# Mutations in a nanobody designed against AcrB

The target was the multidrug efflux pump subunit AcrB from Pedobacter.

Target sequence: MSISTMGLKKVTFIAVATIVFGFVGCKQSPKERAVMQVYVSYKEADSATVMKVLDPLQKEISKISNIHKISTSSQKGAGNIIVEFNMDKNIDSAAIEVQNRLTIANTGLPKEAKIYCFRVNNEHKKNKYNQ

Starting nanobody sequence: EVQLVESGGGLVQAGGSLRLSCAASGFTYRTLMTYWYRQAPGKQRVVVASIYSNGATKYSNSVKGRFTISRDNAKNTVYLQMNSLKPEDTAVYYCARWLGRGDYSYLHWGQGTQVTVSS

Predicted starting complex, target first:
């Protein structure tokens, strides 16, 4: 019991070995979903026009497996698609899959709509203030 | 600022060849993926070829076996070799790249280059 912690002794190396697994401690691992943000900048477009760009992007993104939630919003000049994946989805794989789907969806969209793709890290998951 | 400049388009007879180039400037961006699109009159843009950062390539069925995408990393340039050209290959060809910097990437477009294949 105990941490260890690690206190180890004549057993120099041995106590260390037992400690590797004998520490009982329940270790809480933070589990965090992979999250991707797709940002669209479409200067001079109203919110409805931005949504016409977001709709085909969101439809293609929704074909990716292991999605937990997709959230889409538009405003004058800009739009966002937030893609939350199931637990255990690798963020690097998620980024590639999102990029491929965005490329497919972009075939009928105006070039003036600029598309950005972000990995959302832990500090930005609760970005209510949009820093 | 990053710019993508396509070149190599023009008028060519059916059965001929053209080589398109997509040169990029911008030292702080990593190219993640490059795509060649084409847009024929009255139609939507479609991807015809892609190359990933690891060198893997993909082609649409309509160009497979005739077109080859390749890159020269020293020149920051991606090429599209187009052989056995057909009138239905007539289109504006666009280069698009996913460019990465820090936490993000973005899809960046070239201006397009016209390819016209006469019968």
């Amino acid at each position: 019991m105990s941490i260890s912690t690690m206190g180890l002794k004549k057993v120099t190396f041995i106590a260390v070995a037992t400690i590797v697994f004998g520490f009982v401690g329940c270790k809480q691992s933070p589990k965090e979903r992979a999250v991707m943000q797709v940002y669209v900048s479409y200067k001079e477009a109203d919110s409805a026009t931005v949504m016409k760009v977001l709709d085909p992007l969101q439809k293609e993104i929704s074909k990716i497996s292991n999605i937990h939630k997709i959230s889409t919003s538009s405003q004058k000049g800009a739009g966002n698609i937030i893609v939350e994946f199931n637990m255990d989805k690798n963020i690097d794989s998620a980024a590639i899959e999102v990029q491929n789907r965005l490329t497919i969806a972009n075939t009928g969209l105006p070039k003036e709509a600029k598309i950005y793709c972000f990995r959302v890290n832990n500090e930005h998951k609760k970005n209510k203030y949009n820093q | 600022e990053v710019q993508l400049v396509e070149s190599g388009g023009g008028l060519v007879q059916a059965g001929g060849s053209l080589r398109l180039s997509c040169a990029a400037s911008g030292f702080t961006y990593r190219t993640l993926m490059t795509y060649w699109y084409r847009q024929a009159p009255g139609k939507q843009r479609v991807v015809v070829a892609s190359i990933y950062s690891n060198g893997a390539t993909k082609y649409s069925n309509s160009v497979k076996g005739r077109f080859t995408i390749s890159r020269d990393n020293a020149k920051n340039t991606v090429y599209l070799q187009m052989n056995s050209l057909k009138p239905e290959d007539t289109a504006v060809y666009y280069c698009a790249r996913w460019l990465g910097r820090g936490d993000y990437s973005y899809l960046h477009w070239g201006q397009g280059t016209q390819v016209t294949v006469s019968s």

All structures and outcomes below are computed predictions, plausible but untested by experiment.

## 1. Positions 56 and 107

The binder received A to S at position 56 (CDR2) and L to F at position 107 (CDR3). A56 had no lasting target contact, while L107 lay against target N106 and paired backbones with I115. Predicted binding improved greatly, and this variant became the parent. F107 kept those contacts and also reached target T103. Since S56 remained unengaged, the ring's broader coverage of the target helix was the likelier cause.

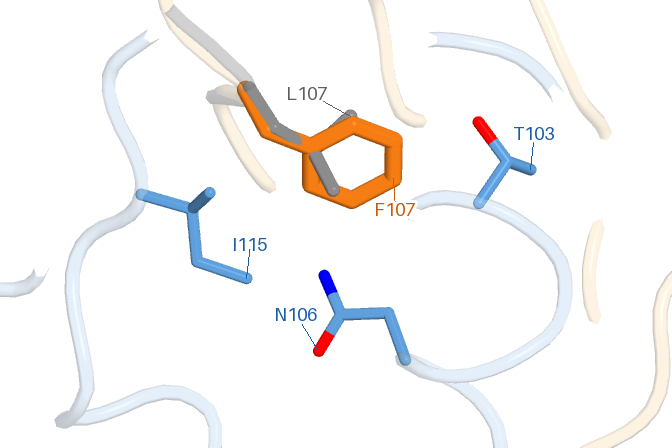
L to F at position 107 beside target T103, N106 and I115, with the old side chain gray, the new one orange and target residues blue. In every panel, a dashed line is a polar contact in that particular model; the text follows the consensus of the predictions, so the two can differ.

## 2. Positions 98 and 107

This variant combined W to S at position 98 (CDR3) with F to L at position 107. W98 had contacted target Q99, L102 and C117 and hydrogen-bonded to T103, which F107 also touched. Predicted binding was sharply reduced. The binder could not be placed reliably. The starting design had docked with L107, suggesting that the missing indole, which bridged helix and strand, mattered.

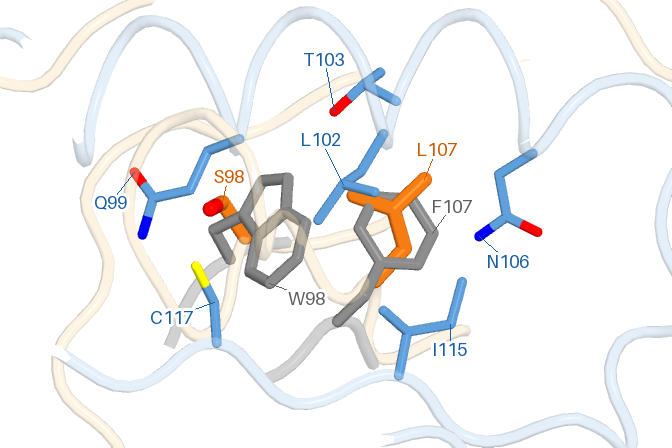
W to S at position 98 and F to L at position 107, overlaid on the parent's pose near target Q99, T103 and N106.

## 3. Positions 103 and 107

CDR3 received D to H at position 103 and F to Q at position 107, whose backbones had paired with target R119 and I115, respectively. A large reduction in predicted binding followed. H103 kept its pairing and added target E123 and H124, but Q107 only hydrogen-bonded to N106. Losing the ring's packing and the I115 pairing probably outweighed the gains.

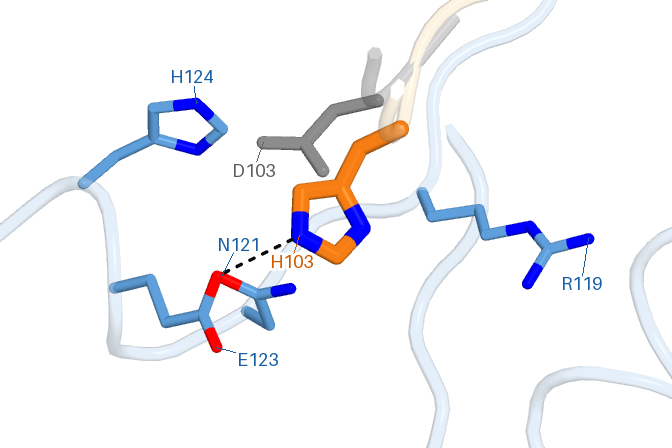
D to H at position 103, with target R119, E123 and H124.

## 4. Positions 33 and 103

The mutations were M to D at position 33 (CDR1) and D to S at position 103. M33 had rested against target I96 and Q99, and binder D103 had paired with R119. Predicted binding fell steeply, leaving no dependable pose. Placing a charge beside nonpolar I96 may have been costly.

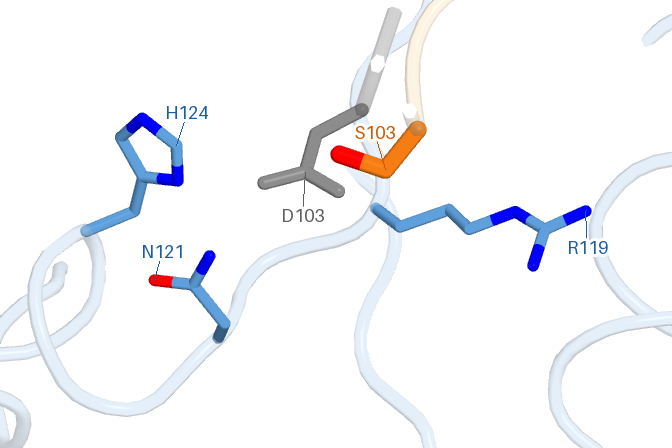
D to S at position 103, overlaid on the parent's pose near target R119, N121 and H124.

## 5. Positions 35, 52 and 105

This variant carried Y to R at position 35 (CDR1), Y to S at position 52 (CDR2) and S to G at position 105 (CDR3). The old side chains had hydrogen-bonded to target T103, N100 and Q99, respectively. Predicted binding was greatly reduced. The binder's placement became uncertain, perhaps because several polar contacts along the helix were disturbed together.

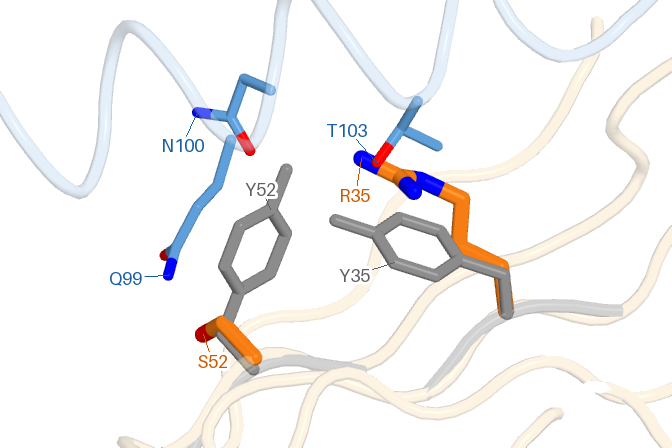
Y to R at position 35 and Y to S at position 52, overlaid on the parent's pose near target N100 and T103.

## 6. Positions 33 and 98

M to L at position 33 accompanied W to F at position 98. Both old residues had touched target Q99, and W98 had hydrogen-bonded to its backbone and to T103. Predicted binding dropped sharply, and no clear pose emerged. Hydrophobic character alone seemed insufficient: phenylalanine lacks the indole's donor, and leucine is less flexible than methionine.

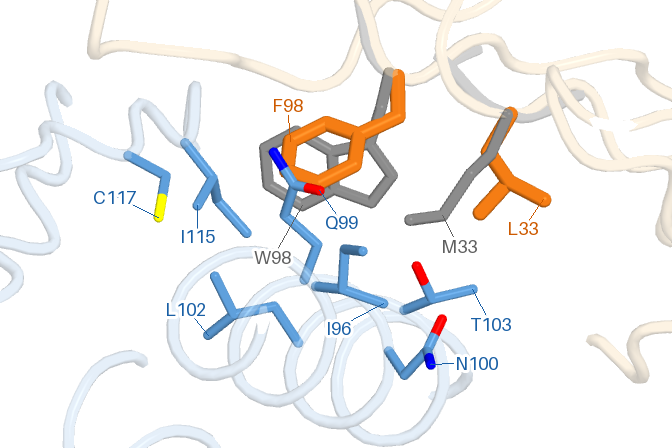
M to L at position 33 and W to F at position 98, overlaid on the parent's pose near target I96, Q99 and T103.

## 7. Positions 105 and 107

The binder received S to D at position 105 and F to L at position 107. S105 had hydrogen-bonded to target Q99 and C117, and F107 had covered T103 and N106. The result was much weaker predicted binding. D105 kept serine's bonds and added a salt bridge to target R119, but L107 only grazed N106 and I115. Binder Y35 and R45 also lost hydrogen bonds to the helix, a loosening that the salt bridge apparently could not offset.

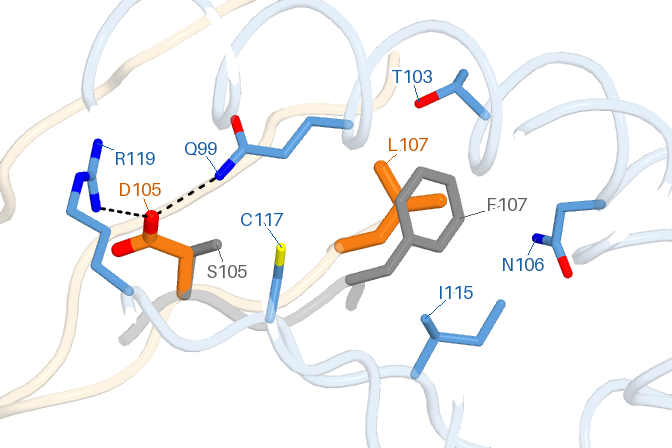
S to D at position 105 and F to L at position 107, with target Q99, N106, I115 and R119.

## 8. Positions 98, 105 and 107

CDR3 carried W to F at position 98, S to N at position 105 and F to S at position 107. Each old residue had linked the target helix to strand residue I115 or C117. Predicted binding was heavily reduced. No trustworthy pose remained, plausibly because shrinking both aromatic residues left that junction underfilled.

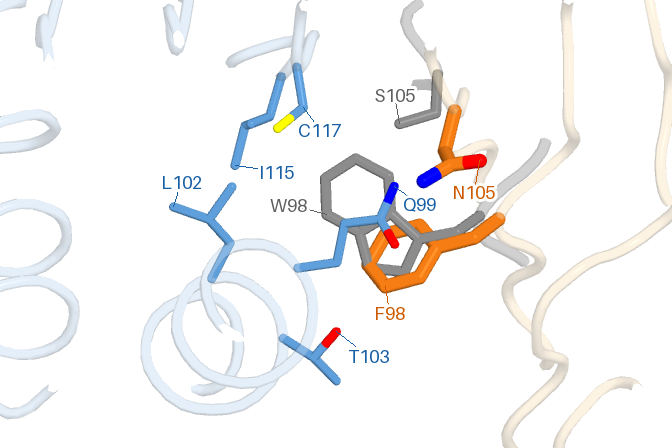
W to F at position 98 and S to N at position 105, overlaid on the parent's pose near target Q99, T103 and C117.

## 9. Positions 98 and 103

W to F at position 98 was joined by D to S at position 103. The tryptophan had hydrogen-bonded to target Q99 and T103, and the aspartate to R119. Predicted binding declined greatly, with no settled pose. Serine could in principle keep the backbone bond to R119, making the lost indole the likelier cause.

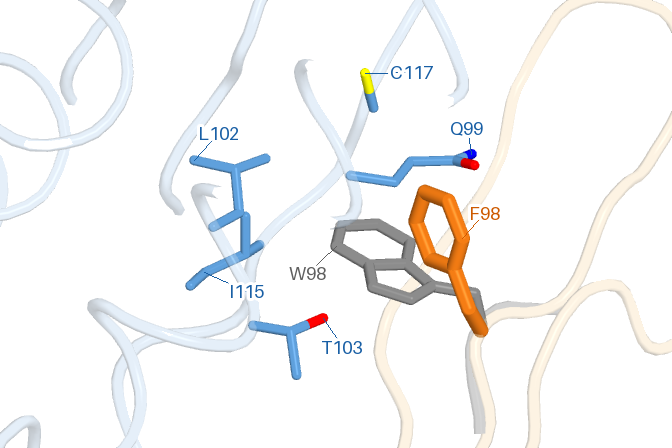
W to F at position 98, overlaid on the parent's pose near target Q99, L102, T103 and C117.

## 10. Positions 32, 105 and 107

The mutations were L to I at position 32 (CDR1), S to R at position 105 and F to M at position 107. L32 had only brushed target Q99, S105 had hydrogen-bonded to it, and F107 had covered T103 and N106. Predicted binding was far below the parent's. The complex could not be modelled reliably. The bulky arginine may have crowded the site or repelled target R119, while methionine lacked the flat ring.

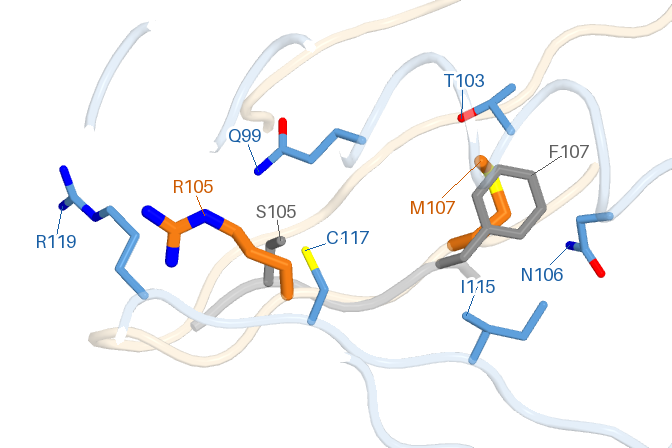
S to R at position 105 and F to M at position 107, overlaid on the parent's pose near target Q99, N106 and R119.

## 11. Positions 103, 104 and 106

CDR3 received D to E at position 103, Y to N at position 104 and Y to T at position 106. The old residues had met target strand residues R119, F118 and Y116, respectively. Predicted binding was strongly reduced. Each replacement kept its partner, so the contacts did not explain the loss.

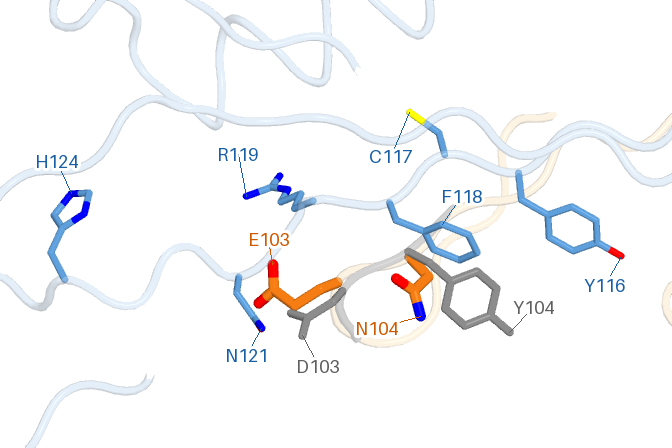
D to E at position 103 and Y to N at position 104, with target Y116, F118 and R119.

## 12. Positions 35, 104 and 106

This variant combined Y to V at position 35, Y to G at position 104 and Y to I at position 106. The tyrosines had touched target T103, F118 and Y116, respectively, with Y35 also hydrogen-bonding. Predicted binding improved, making this the new parent. V35 still met T103 without the hydrogen bond, G104 made little contact, and I106 lay against Y116. Isoleucine, which favors strands and is more hydrophobic than the earlier threonine, may have suited that ring, although no mutation was isolated.

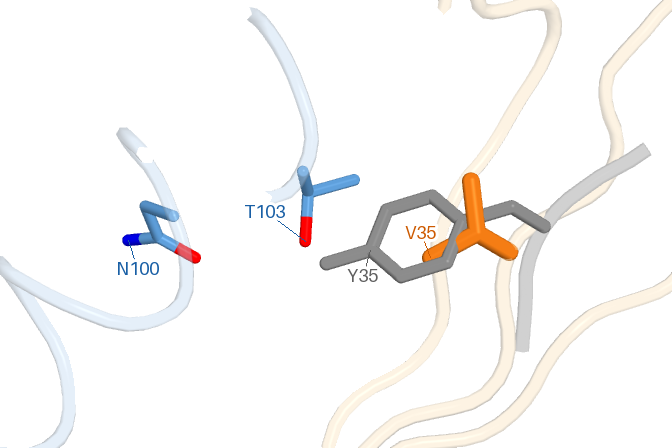
Y to V at position 35, with target N100 and T103.

## 13. Positions 33, 52 and 105

The binder received M to Y at position 33, Y to F at position 52 and S to M at position 105. In this parent, M33 touched target T103, while Y52 and S105 hydrogen-bonded to target N100 and Q99, respectively. Predicted binding fell substantially. Y33 took up a bond to N100, F52 shifted to target I96, and M105 kept its backbone pairing with C117 but merely touched Q99. Removing the hydroxyls at positions 52 and 105 probably cost more than Y33 restored.

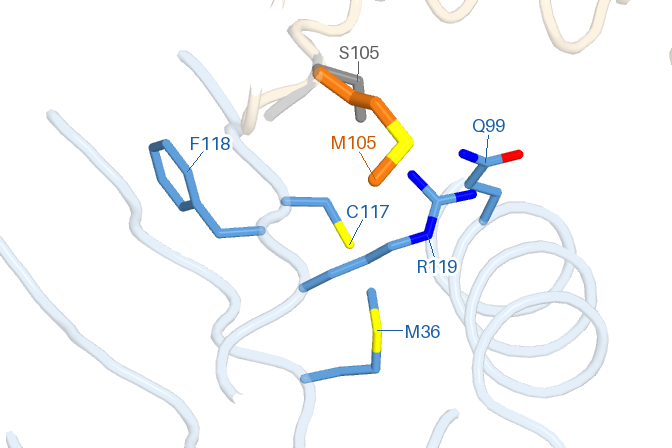
S to M at position 105, with target Q99, C117 and R119.

## 14. Positions 58, 101 and 104

The mutations were K to R at position 58 (CDR2), R to Q at position 101 (CDR3) and G to S at position 104. K58 had skimmed target N100, G104 had skimmed C117 and F118, and R101 had no stable contact. Predicted binding was essentially unchanged, and the parent was retained. S104 touched target F118, while R58 and Q101 made no lasting contact, suggesting that these side chains were peripheral.

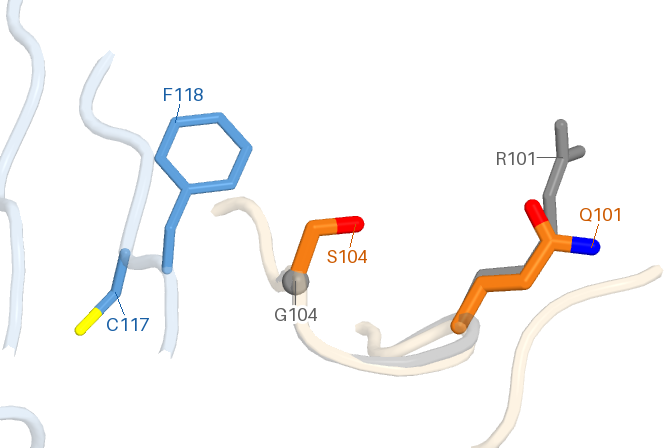
G to S at position 104 and R to Q at position 101 near target C117 and F118, with the parent overlaid on the variant's pose.

## 15. Positions 98, 105 and 107

CDR3 carried W to F at position 98, S to D at position 105 and F to L at position 107. W98 and S105 had hydrogen-bonded to target T103 and Q99, respectively, and F107 had rested on N106. Predicted binding suffered a large reduction. The replacements kept most contacts, but F98 could not bond to T103, and binder Y52 and D103 lost their bonds to target N100 and R119. This thinner polar network was a likely cause.

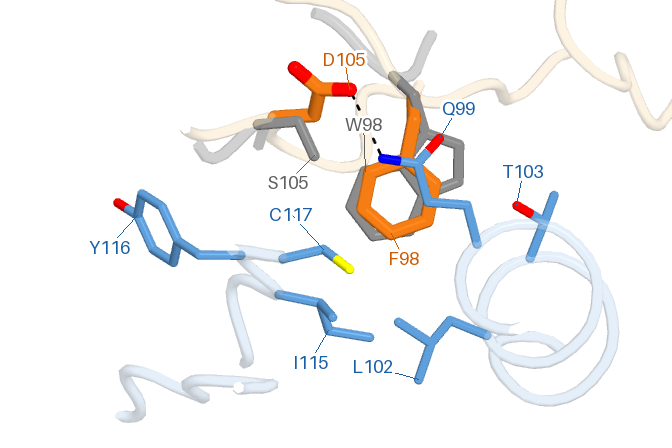
W to F at position 98 and S to D at position 105, with target Q99, T103 and C117.

## 16. Positions 52, 98 and 103

This variant combined Y to T at position 52, W to N at position 98 and D to H at position 103. The old residues had hydrogen-bonded to target N100, T103 and R119, respectively. Predicted binding was greatly reduced. No reliable pose was found, possibly because threonine and asparagine lacked the reach of the rings they replaced.

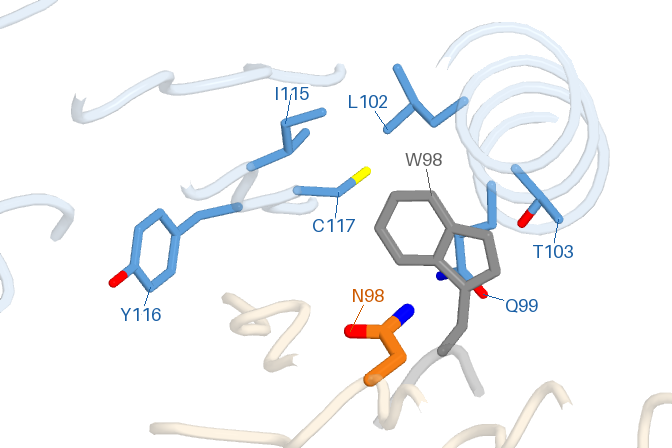
W to N at position 98, with target Q99, L102, T103 and C117.

## Final design and target preferences

Variant 12 was the best design, with predicted binding greatly improved over the start. It carried Y to V at position 35, A to S at position 56, Y to G at position 104, Y to I at position 106 and L to F at position 107.

Final sequence: EVQLVESGGGLVQAGGSLRLSCAASGFTYRTLMTVWYRQAPGKQRVVVASIYSNGSTKYSNSVKGRFTISRDNAKNTVYLQMNSLKPEDTAVYYCARWLGRGDGSIFHWGQGTQVTVSS

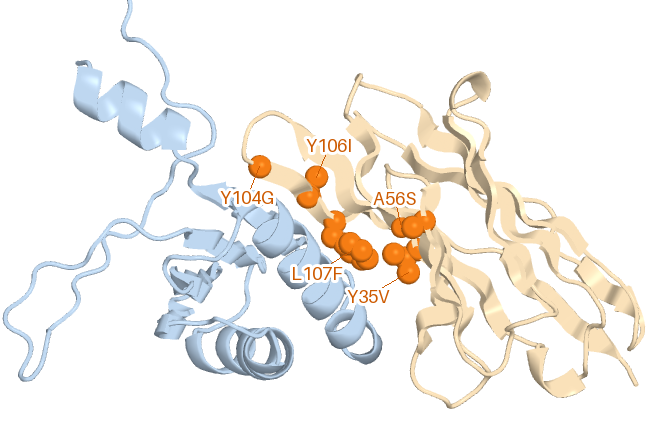
The final complex, with the target pale blue, the binder pale orange and side chains differing from the start as orange spheres.

The predictions favored a CDR3 that paired its backbone at positions 103, 105 and 107 with target R119, C117 and I115 while its side chains held the neighboring helix. The preferred residues were tryptophan at 98 for bulk and hydrogen bonding, small polar serine at 105, hydrophobic isoleucine at 106 and aromatic phenylalanine at 107. Binder Y52 and framework Y37 and R45 added hydrogen bonds along the helix, while positions 35 and 104 tolerated smaller residues.

Although mutations were never tested singly, the predictions disfavored every variant that replaced binder M33, Y52, W98, D103, S105 or F107. They particularly argued against giving up the W98 or F107 ring, even alongside new polar contacts elsewhere.